Nanobody mutations at a helical site on a DUF3572 family protein

An arginine on a helix was the most distinctive residue of this site, met in the starting complex by hydrogen bonds, a salt bridge and packing contacts all at once. It belonged to the target, a DUF3572 family protein from an unclassified Methylobacterium, and the binder was a nanobody (VHH). All structures here were modeled, and all binding outcomes were predicted from them rather than measured.

Target sequence: MNRKSLQDDGSTRATAADHNLAVDVLGWMVADEDRLFPFLNATGLSPEDVRASLSDPAFLVGVLDHVMGDEPVLLACAQGLDIKPERIAAAWRRLSPQQSDEF

Starting nanobody: QVQLVETGGGLVQPGGSLKLSCAASGSISSLIAMGWYRQAPGKQRELVATMIRPTPLISEDSVKGRFTISRDNAKNTVYLQMNSLKPEDTAVYYCNAVRSNFYPPEYWGQGTQVTVSS

Co-folded model of the target and the binder:
Amino acid sequence: MNRKSLQDDGSTRATAADHNLAVDVLGWMVADEDRLFPFLNATGLSPEDVRASLSDPAFLVGVLDHVMGDEPVLLACAQGLDIKPERIAAAWRRLSPQQSDEF
Amino acid sequence: QVQLVETGGGLVQPGGSLKLSCAASGSISSLIAMGWYRQAPGKQRELVATMIRPTPLISEDSVKGRFTISRDNAKNTVYLQMNSLKPEDTAVYYCNAVRSNFYPPEYWGQGTQVTVSS
Repeated sequence: MNRKSLQDDGSTRATAADHNLAVDVLGWMVADEDRLFPFLNATGLSPEDVRASLSDPAFLVGVLDHVMGDEPVLLACAQGLDIKPERIAAAWRRLSPQQSDEF
Repeated sequence: QVQLVETGGGLVQPGGSLKLSCAASGSISSLIAMGWYRQAPGKQRELVATMIRPTPLISEDSVKGRFTISRDNAKNTVYLQMNSLKPEDTAVYYCNAVRSNFYPPEYWGQGTQVTVSS
């Protein structure tokens, strides 16, 4: 009934909620070794590096890049976090300062 | 500003157990991670375990299966349950917390000594 008070407002400016979502995506990924190890292998990171990088916005963008680059993973993540995949995509766009879509 | 208060360290015999607690206060609504590092004499500080929001991550293979991290959200407290302790677990254990989108992003407790020895 109470549909959505958490709907993304389409803003182009990243928010604390976007940063928190990127951290939640990371948490979903680290919860399962079948999700975590491909990410670690692709990036060359250790679990300690992951933890040390939480305060680095570029790292959080990289986490979202990983998920956005694989649609089955994106959909599984959205389901695991009980959110729409569009919410993840919106956070990714707002957190990615070099993205240009003026075309 | 975030303050971290650690408790639960001490001297324990090999095979024993300890439970560390870290309570956070202050501007805690923006915390995205809380966890534990340790530093043994002459070694670099290393991540032991952390809660990344609701998800645990255990960093050290040597502690997997022996240490468990958990959180009580109502008390803003994370716990490190340490079982089957070994002399190589002897270290100062530091609570660490990270805030989202703020400066400074990391906060440290003062540390609590864990000594595993007869």

Numbering ran sequentially along each chain, without an antibody scheme. The arginine, target R51, formed hydrogen bonds with binder T50 and N96 and a salt bridge with binder E106, and lay against the nanobody's framework residue L47. Of the three binding loops, CDR1 placed I32 on target V23. CDR2 set I52 against target L54, R53 beside target D24, T55 over target G27 and L57 on target P47, while CDR3 also reached target H19, N20 and S55. This design served as the current lead, against which a mutant was compared.

The first mutation, A33→P in CDR1, was predicted to be strongly deleterious. The alanine had only grazed target R51 and L54, and the mutant could not be placed reliably on the target. Proline restricts the backbone and lacks an amide hydrogen, so it may have distorted this end of the loop.

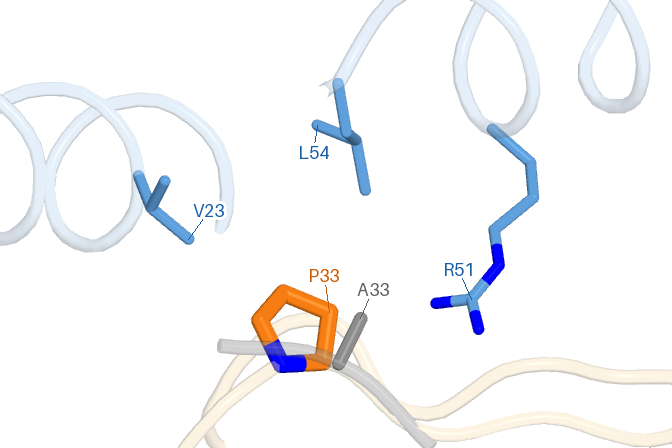
Binder A33→P near target V23, R51 and L54, with the old side chain in gray, the new one in orange and target residues in blue. Here and below, any dashes link polar atoms that lie close in one sampled model; the text counts only contacts that most of the models share.

In CDR2, T55→I was also predicted to be strongly deleterious. The threonine had hydrogen-bonded to the backbone of target G27 while resting against G27, V30 and A31, and no dependable complex emerged with isoleucine. A glycine leaves a helix backbone exposed to close approach. Replacing a hydroxyl with a larger hydrocarbon group probably both cost the bond and crowded that spot.

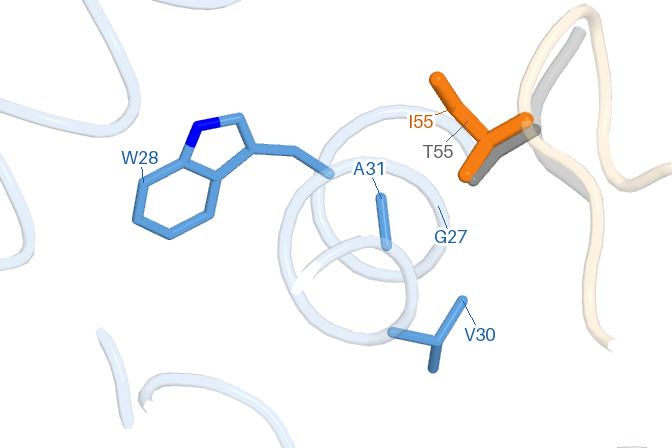
Binder T55→I beside target G27, W28, V30 and A31.

For L57→P, further along CDR2, the prediction was strongly deleterious. Leucine had made a nonpolar contact with target P47, whereas the mutant's binding position was uncertain. A shorter reach, a disturbed backbone or both could have been responsible.

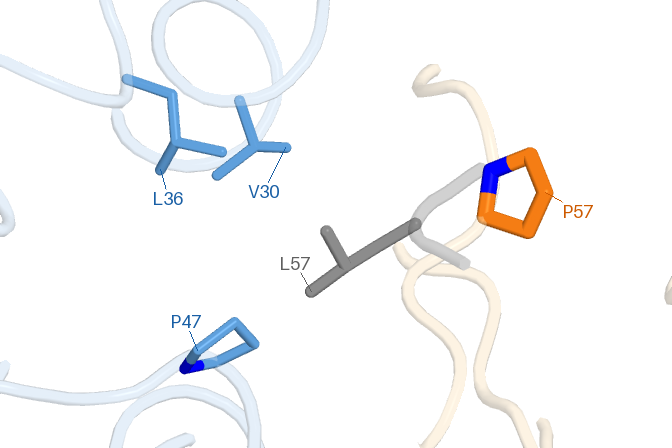
Binder L57→P with target V30, L36 and P47.

The CDR2 mutation P54→A was predicted to be beneficial, and this mutant became the current lead. Neither residue touched the target consistently. Next door, binder R53 gained a hydrogen bond to target N20 and lost its packing against D24, and binder E106 lost its salt bridge to target R51. The benefit therefore seemed indirect, perhaps because removing the proline ring let the loop settle differently.

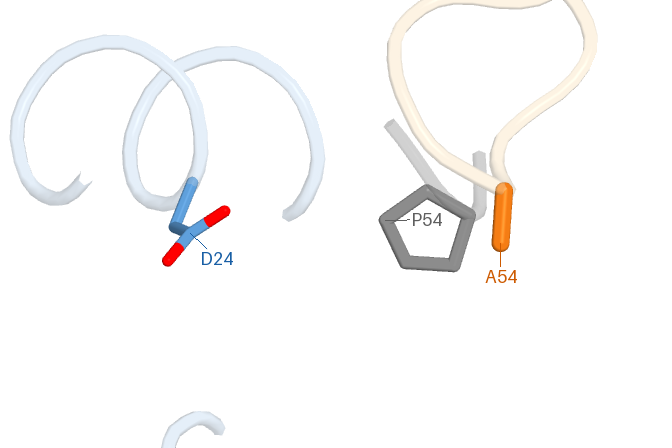
Binder P54→A near target D24.

Y103→F in CDR3 was predicted to be neutral and was not kept. The mutation removed only a hydroxyl group, and neither ring had a persistent contact with the target, so there was apparently little to gain or lose.

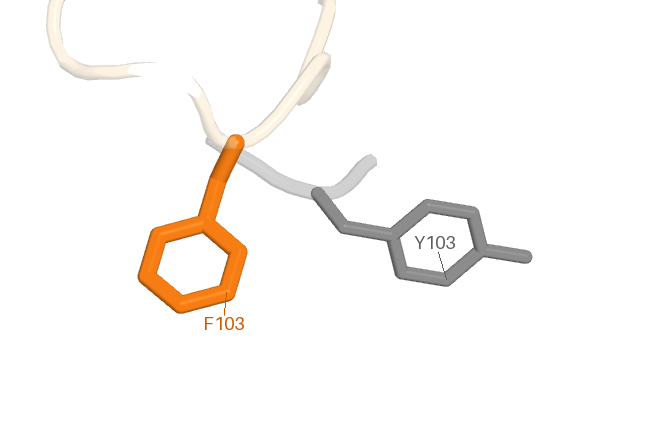
Binder Y103→F, with no target residue close enough to be drawn.

Enlarging a CDR1 side chain with I32→F was predicted to be deleterious. Isoleucine had rested on target V23, and phenylalanine kept that contact while adding target L54. The contacts alone did not explain the decline. A rigid aromatic ring may have fitted awkwardly between these aliphatic residues, since touching more of a target need not mean fitting it better.

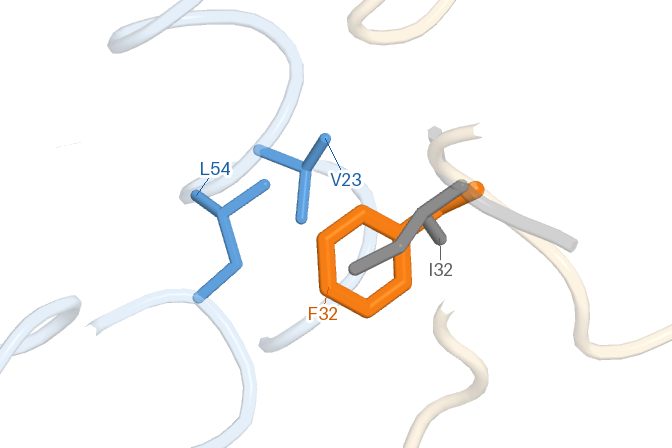
Binder I32→F with target V23 and L54.

The prediction for N101→S in CDR3 was neutral, leaving the current lead unchanged. Asparagine had leaned on target H19 and hydrogen-bonded to it, while the shorter serine scarcely reached it. Elsewhere, the salt bridge between binder E106 and target R51 returned. Either these changes offset each other or neither counted for much.

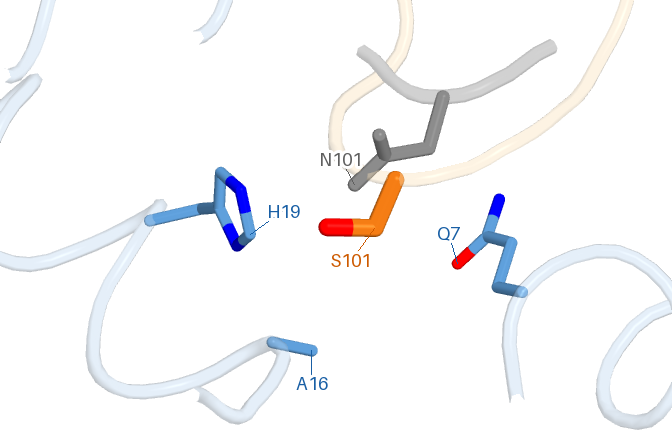
Binder N101→S near target Q7, A16 and H19.

P105→K, also in CDR3, was predicted to be neutral and was set aside. Proline had lain against target S55, and lysine found no lasting partner. That this contact could go at no evident cost suggested it was a minor one.

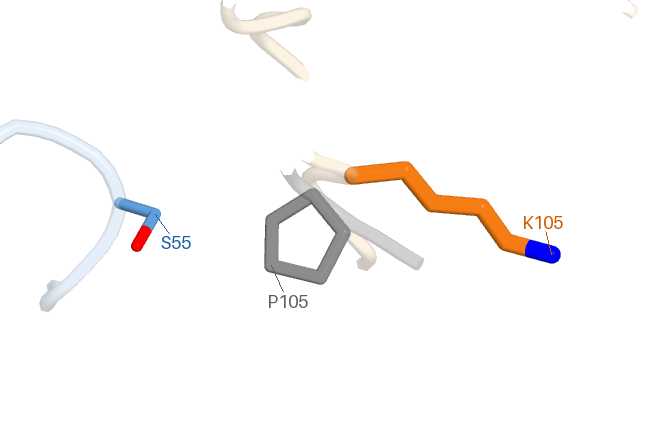
Binder P105→K beside target S55.

A mutant combining A33→L, R53→I, S59→D and P105→N was predicted to be strongly deleterious, and it gave no trustworthy complex. Isoleucine could supply neither the salt bridge from binder R53 to target D24 nor its hydrogen bond to N20. Leucine added bulk near target R51 and L54, and aspartate brought negative charge to a position near target E48. Any of these could have hurt, but their effects could not be separated.

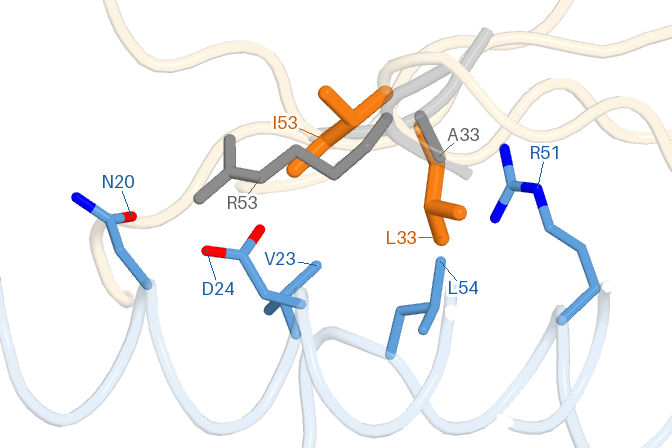
Binder R53→I and A33→L, overlaid on the earlier pose, with target N20, V23, D24, R51 and L54.

Together, I32→V, N96→R, V98→I and P105→W were predicted to be strongly deleterious. Binder N96 had hydrogen-bonded to target R51, so an arginine there might have set two positive charges side by side. The larger residues at binder positions 98 and 105 might also have crowded target L54 and S55. With no reliable placement of the mutant, these remained conjectures.

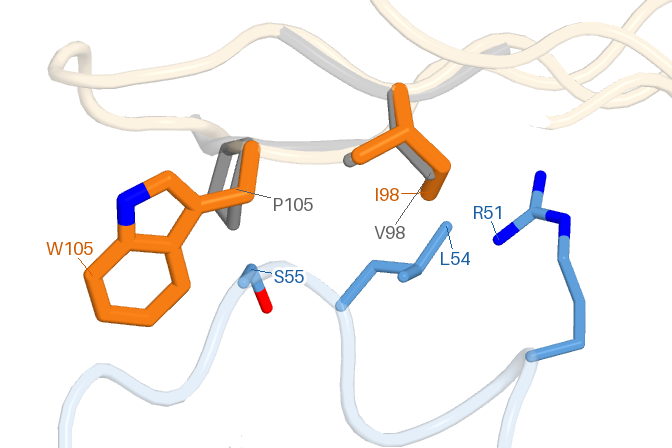
Binder P105→W and V98→I, overlaid on the earlier pose, with target R51, L54 and S55.

On its own, R53→W in CDR2 was predicted to be deleterious. Arginine had combined a salt bridge to target D24, a hydrogen bond to N20 and packing against V23. Tryptophan instead spread across target V23, L26, G27 and V30. Binder I32 lost touch with target V23, and binder T55 left target A31 and moved its hydrogen bond from the backbone of G27 to that of V30. The added nonpolar contact apparently did not repay the lost polar interactions and the disturbance to neighbors.

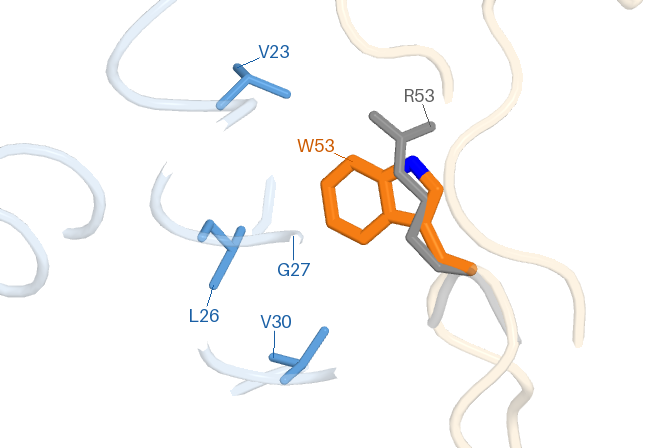
Binder R53→W with target V23, L26, G27 and V30, the old binder overlaid on the new pose.

T55→S in CDR2 was predicted to be strongly beneficial, and it joined P54→A in the current lead. Serine kept the hydrogen bond to the backbone of target G27 and the packing against G27, V30 and A31. Binder E106 regained its salt bridge to target R51, while hydrogen bonds from binder T50 to target R51 and from binder R53 to target N20 were lost, though R53 was left with a bond to the N20 backbone. Read alongside the isoleucine mutant, this suggested that the site favored a hydroxyl with minimal bulk, and that even threonine's methyl group hindered the fit.

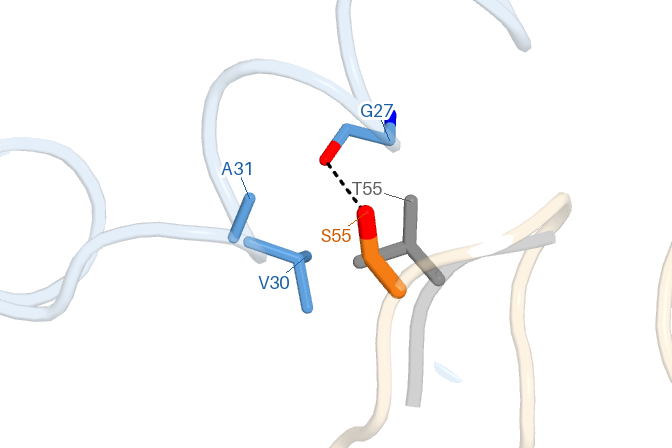
Binder T55→S against target G27, V30 and A31.

Tried in this new background, Y103→F was again predicted to be neutral and was not adopted. Neither ring engaged the target steadily. A hydrogen bond appeared between binder S100 and target H19, but it brought no evident advantage.

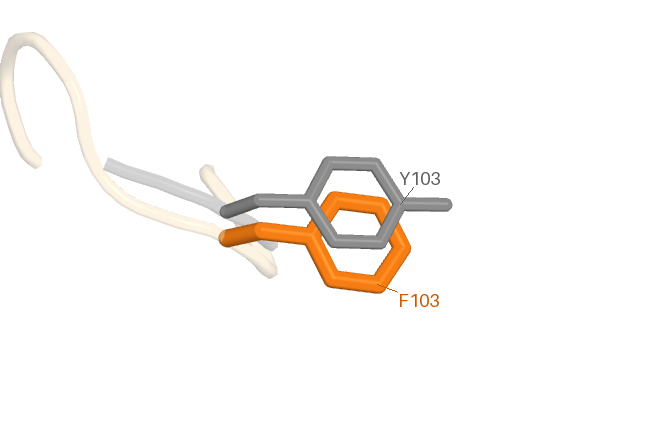
Binder Y103→F in the serine-bearing background, with no target residue near enough to show.

The set of L57→Y, N96→W, V98→T and S100→T drew a strongly deleterious prediction, with no convincing bound arrangement. In the current lead, L57 nestled among target V30, P47 and V50, while binder N96 and S100 hydrogen-bonded to target R51 and N20, respectively. Large aromatic rings may have overfilled the first two sites, although no single mutation could be blamed.

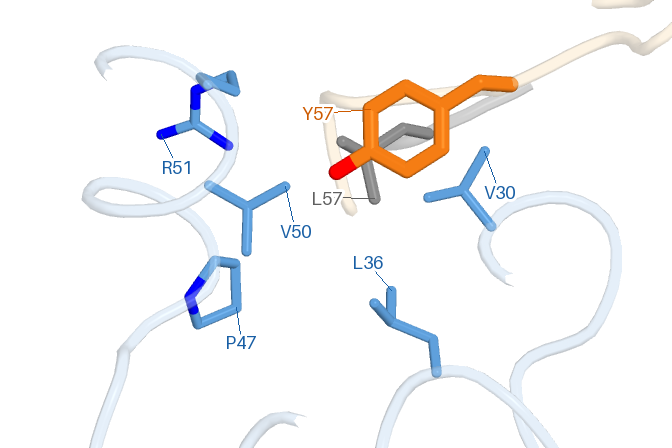
Binder L57→Y among target V30, L36, P47, V50 and R51.

P105→V was predicted to be neutral, so the current lead kept its proline. Valine did not maintain the contact with target S55, but binder P104 took it up, and binder V98 settled against target R51. As with lysine, position 105 seemed to tolerate a change.

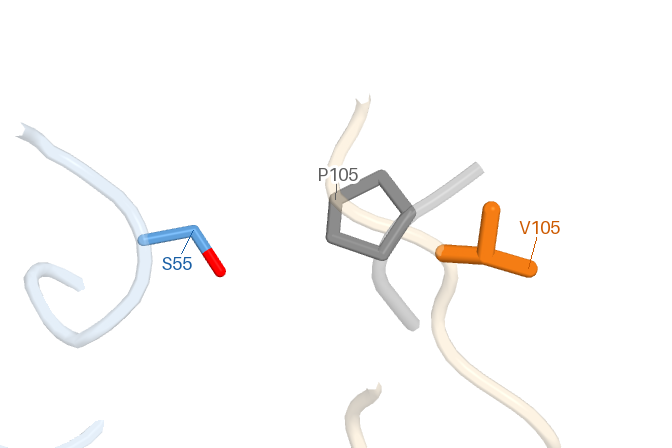
Binder P105→V near target S55.

When I32→R, I52→H, R53→N and P105→Y were made together, the predicted effect was strongly deleterious. The two binder isoleucines had covered the nonpolar target residues V23, L26 and L54, and binder R53 had paired with target D24. The mutant had no well-defined position on the target. Putting polar groups on a hydrophobic patch while removing a charge pair was a plausible cause, though the contributions were not isolated.

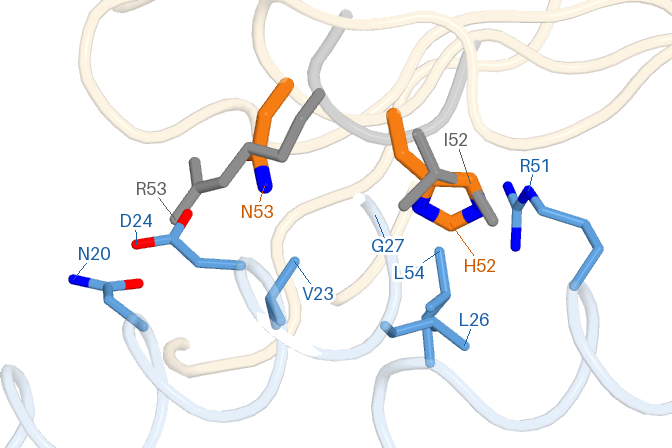
Binder I52→H and R53→N, overlaid on the earlier pose, with target residues including V23, D24, L26 and L54.

Another mutant carried A33→D, N96→Q, A97→S and P105→R and was predicted to be strongly deleterious. Its contacts looked reasonable. Binder D33 lay against target R51 and L54 and formed a salt bridge with R51, binder Q96 kept the hydrogen bond to that arginine, and binder S97 brushed it as alanine had. However, binder E106 lost its own salt bridge to target R51, and binder R105 gave up the contact with target S55. One possibility was that stripping water from an aspartate beside a leucine cost more than the replacement charge pair returned.

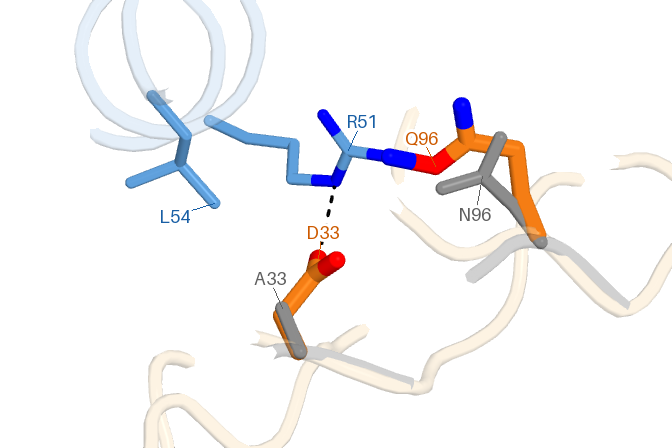
Binder A33→D and N96→Q with target R51 and L54.

The combination of L31→F, I32→V, V98→L and Y103→F was predicted to be beneficial, and all four passed into the current lead. Binder L98 pressed against target R51 and L54, which valine had only skimmed, and binder V32 touched target L54 as well as V23. Binder A33 also gained packing against target R51, while binder R53 lost its bond to the backbone of target N20 and binder P105 left target S55. Neither new phenylalanine held a steady contact. Closer aliphatic packing around target R51 and L54 was the likeliest explanation, but no one mutation could be credited.

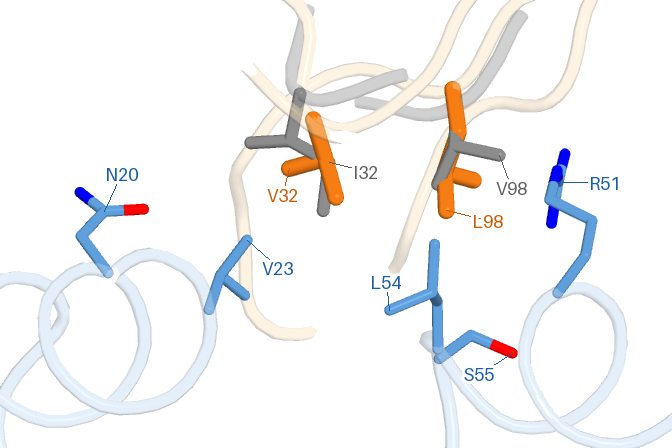
Binder V98→L and I32→V with target N20, V23, R51, L54 and S55.

For A33→F, L57→M, L98→M and E106→D together, the prediction was strongly deleterious, and no reliable complex was obtained. Binder A33, L98 and E106 had all contacted target R51, so its surroundings changed in several ways at once. Phenylalanine may have been too large and aspartate too short, while the flexible methionines may have packed less snugly than the leucines.

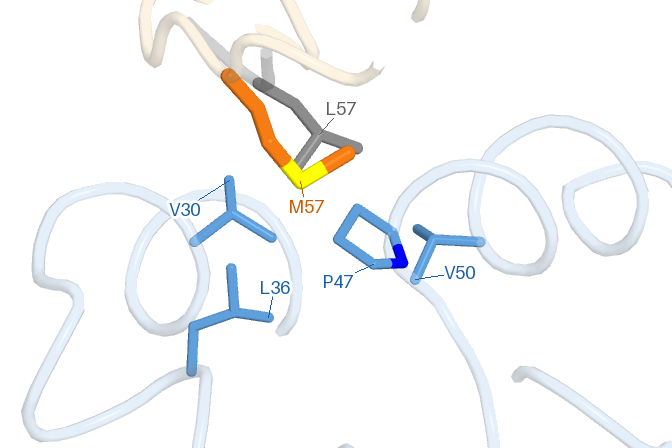
Binder L57→M near target V30, L36, P47 and V50.

The best design overall carried L31→F, I32→V, P54→A, T55→S, V98→L and Y103→F. Relative to the start, these were together predicted to be strongly beneficial, and the interface was modeled with confidence. In that model, binder R53 hydrogen-bonded to target N20 and kept its salt bridge with D24, binder K64 paired with target E33, and binder F102 and P104 rested on target H19 and S55, respectively.

Final nanobody: QVQLVETGGGLVQPGGSLKLSCAASGSISSFVAMGWYRQAPGKQRELVATMIRASPLISEDSVKGRFTISRDNAKNTVYLQMNSLKPEDTAVYYCNALRSNFFPPEYWGQGTQVTVSS

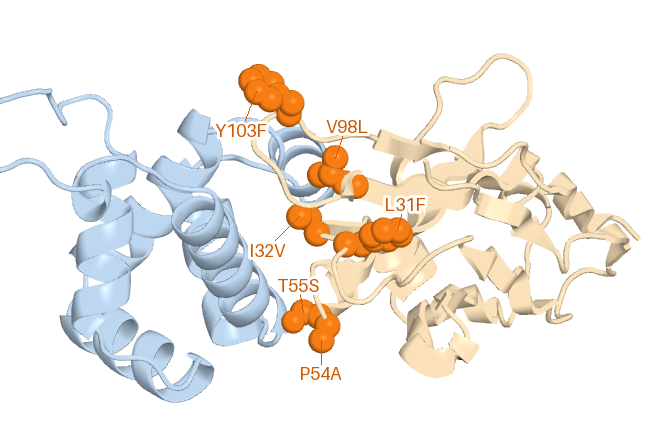
The whole final complex, with the target in pale blue, the binder in pale orange and side chains that differ from the start as orange spheres.

The predictions favored a binder that surrounded target R51 with a hydrogen-bonding asparagine at 96, a glutamate at 106 and packing from A33, L47, T50 and L98, although the glutamate's salt bridge came and went without tracking the outcome. They favored aliphatic side chains at binder positions 32, 52 and 57 for the nonpolar surface of target V23, L26, V30, P47, V50 and L54. In CDR2, they preferred arginine at 53 facing target D24, alanine over proline at 54 and, most clearly, a small hydroxyl-bearing serine at 55 against the backbone of target G27. Binder positions 101, 103 and 105 tolerated the single mutations tried.

The predictions disfavored proline at binder positions 33 and 57, aromatic bulk at 32 and 53, and isoleucine at 55. Every mutant that replaced binder A33 or N96 also fared much worse, though nearly all carried other mutations too. On this target, the models favored compact, well-matched side chains over simply adding contacts.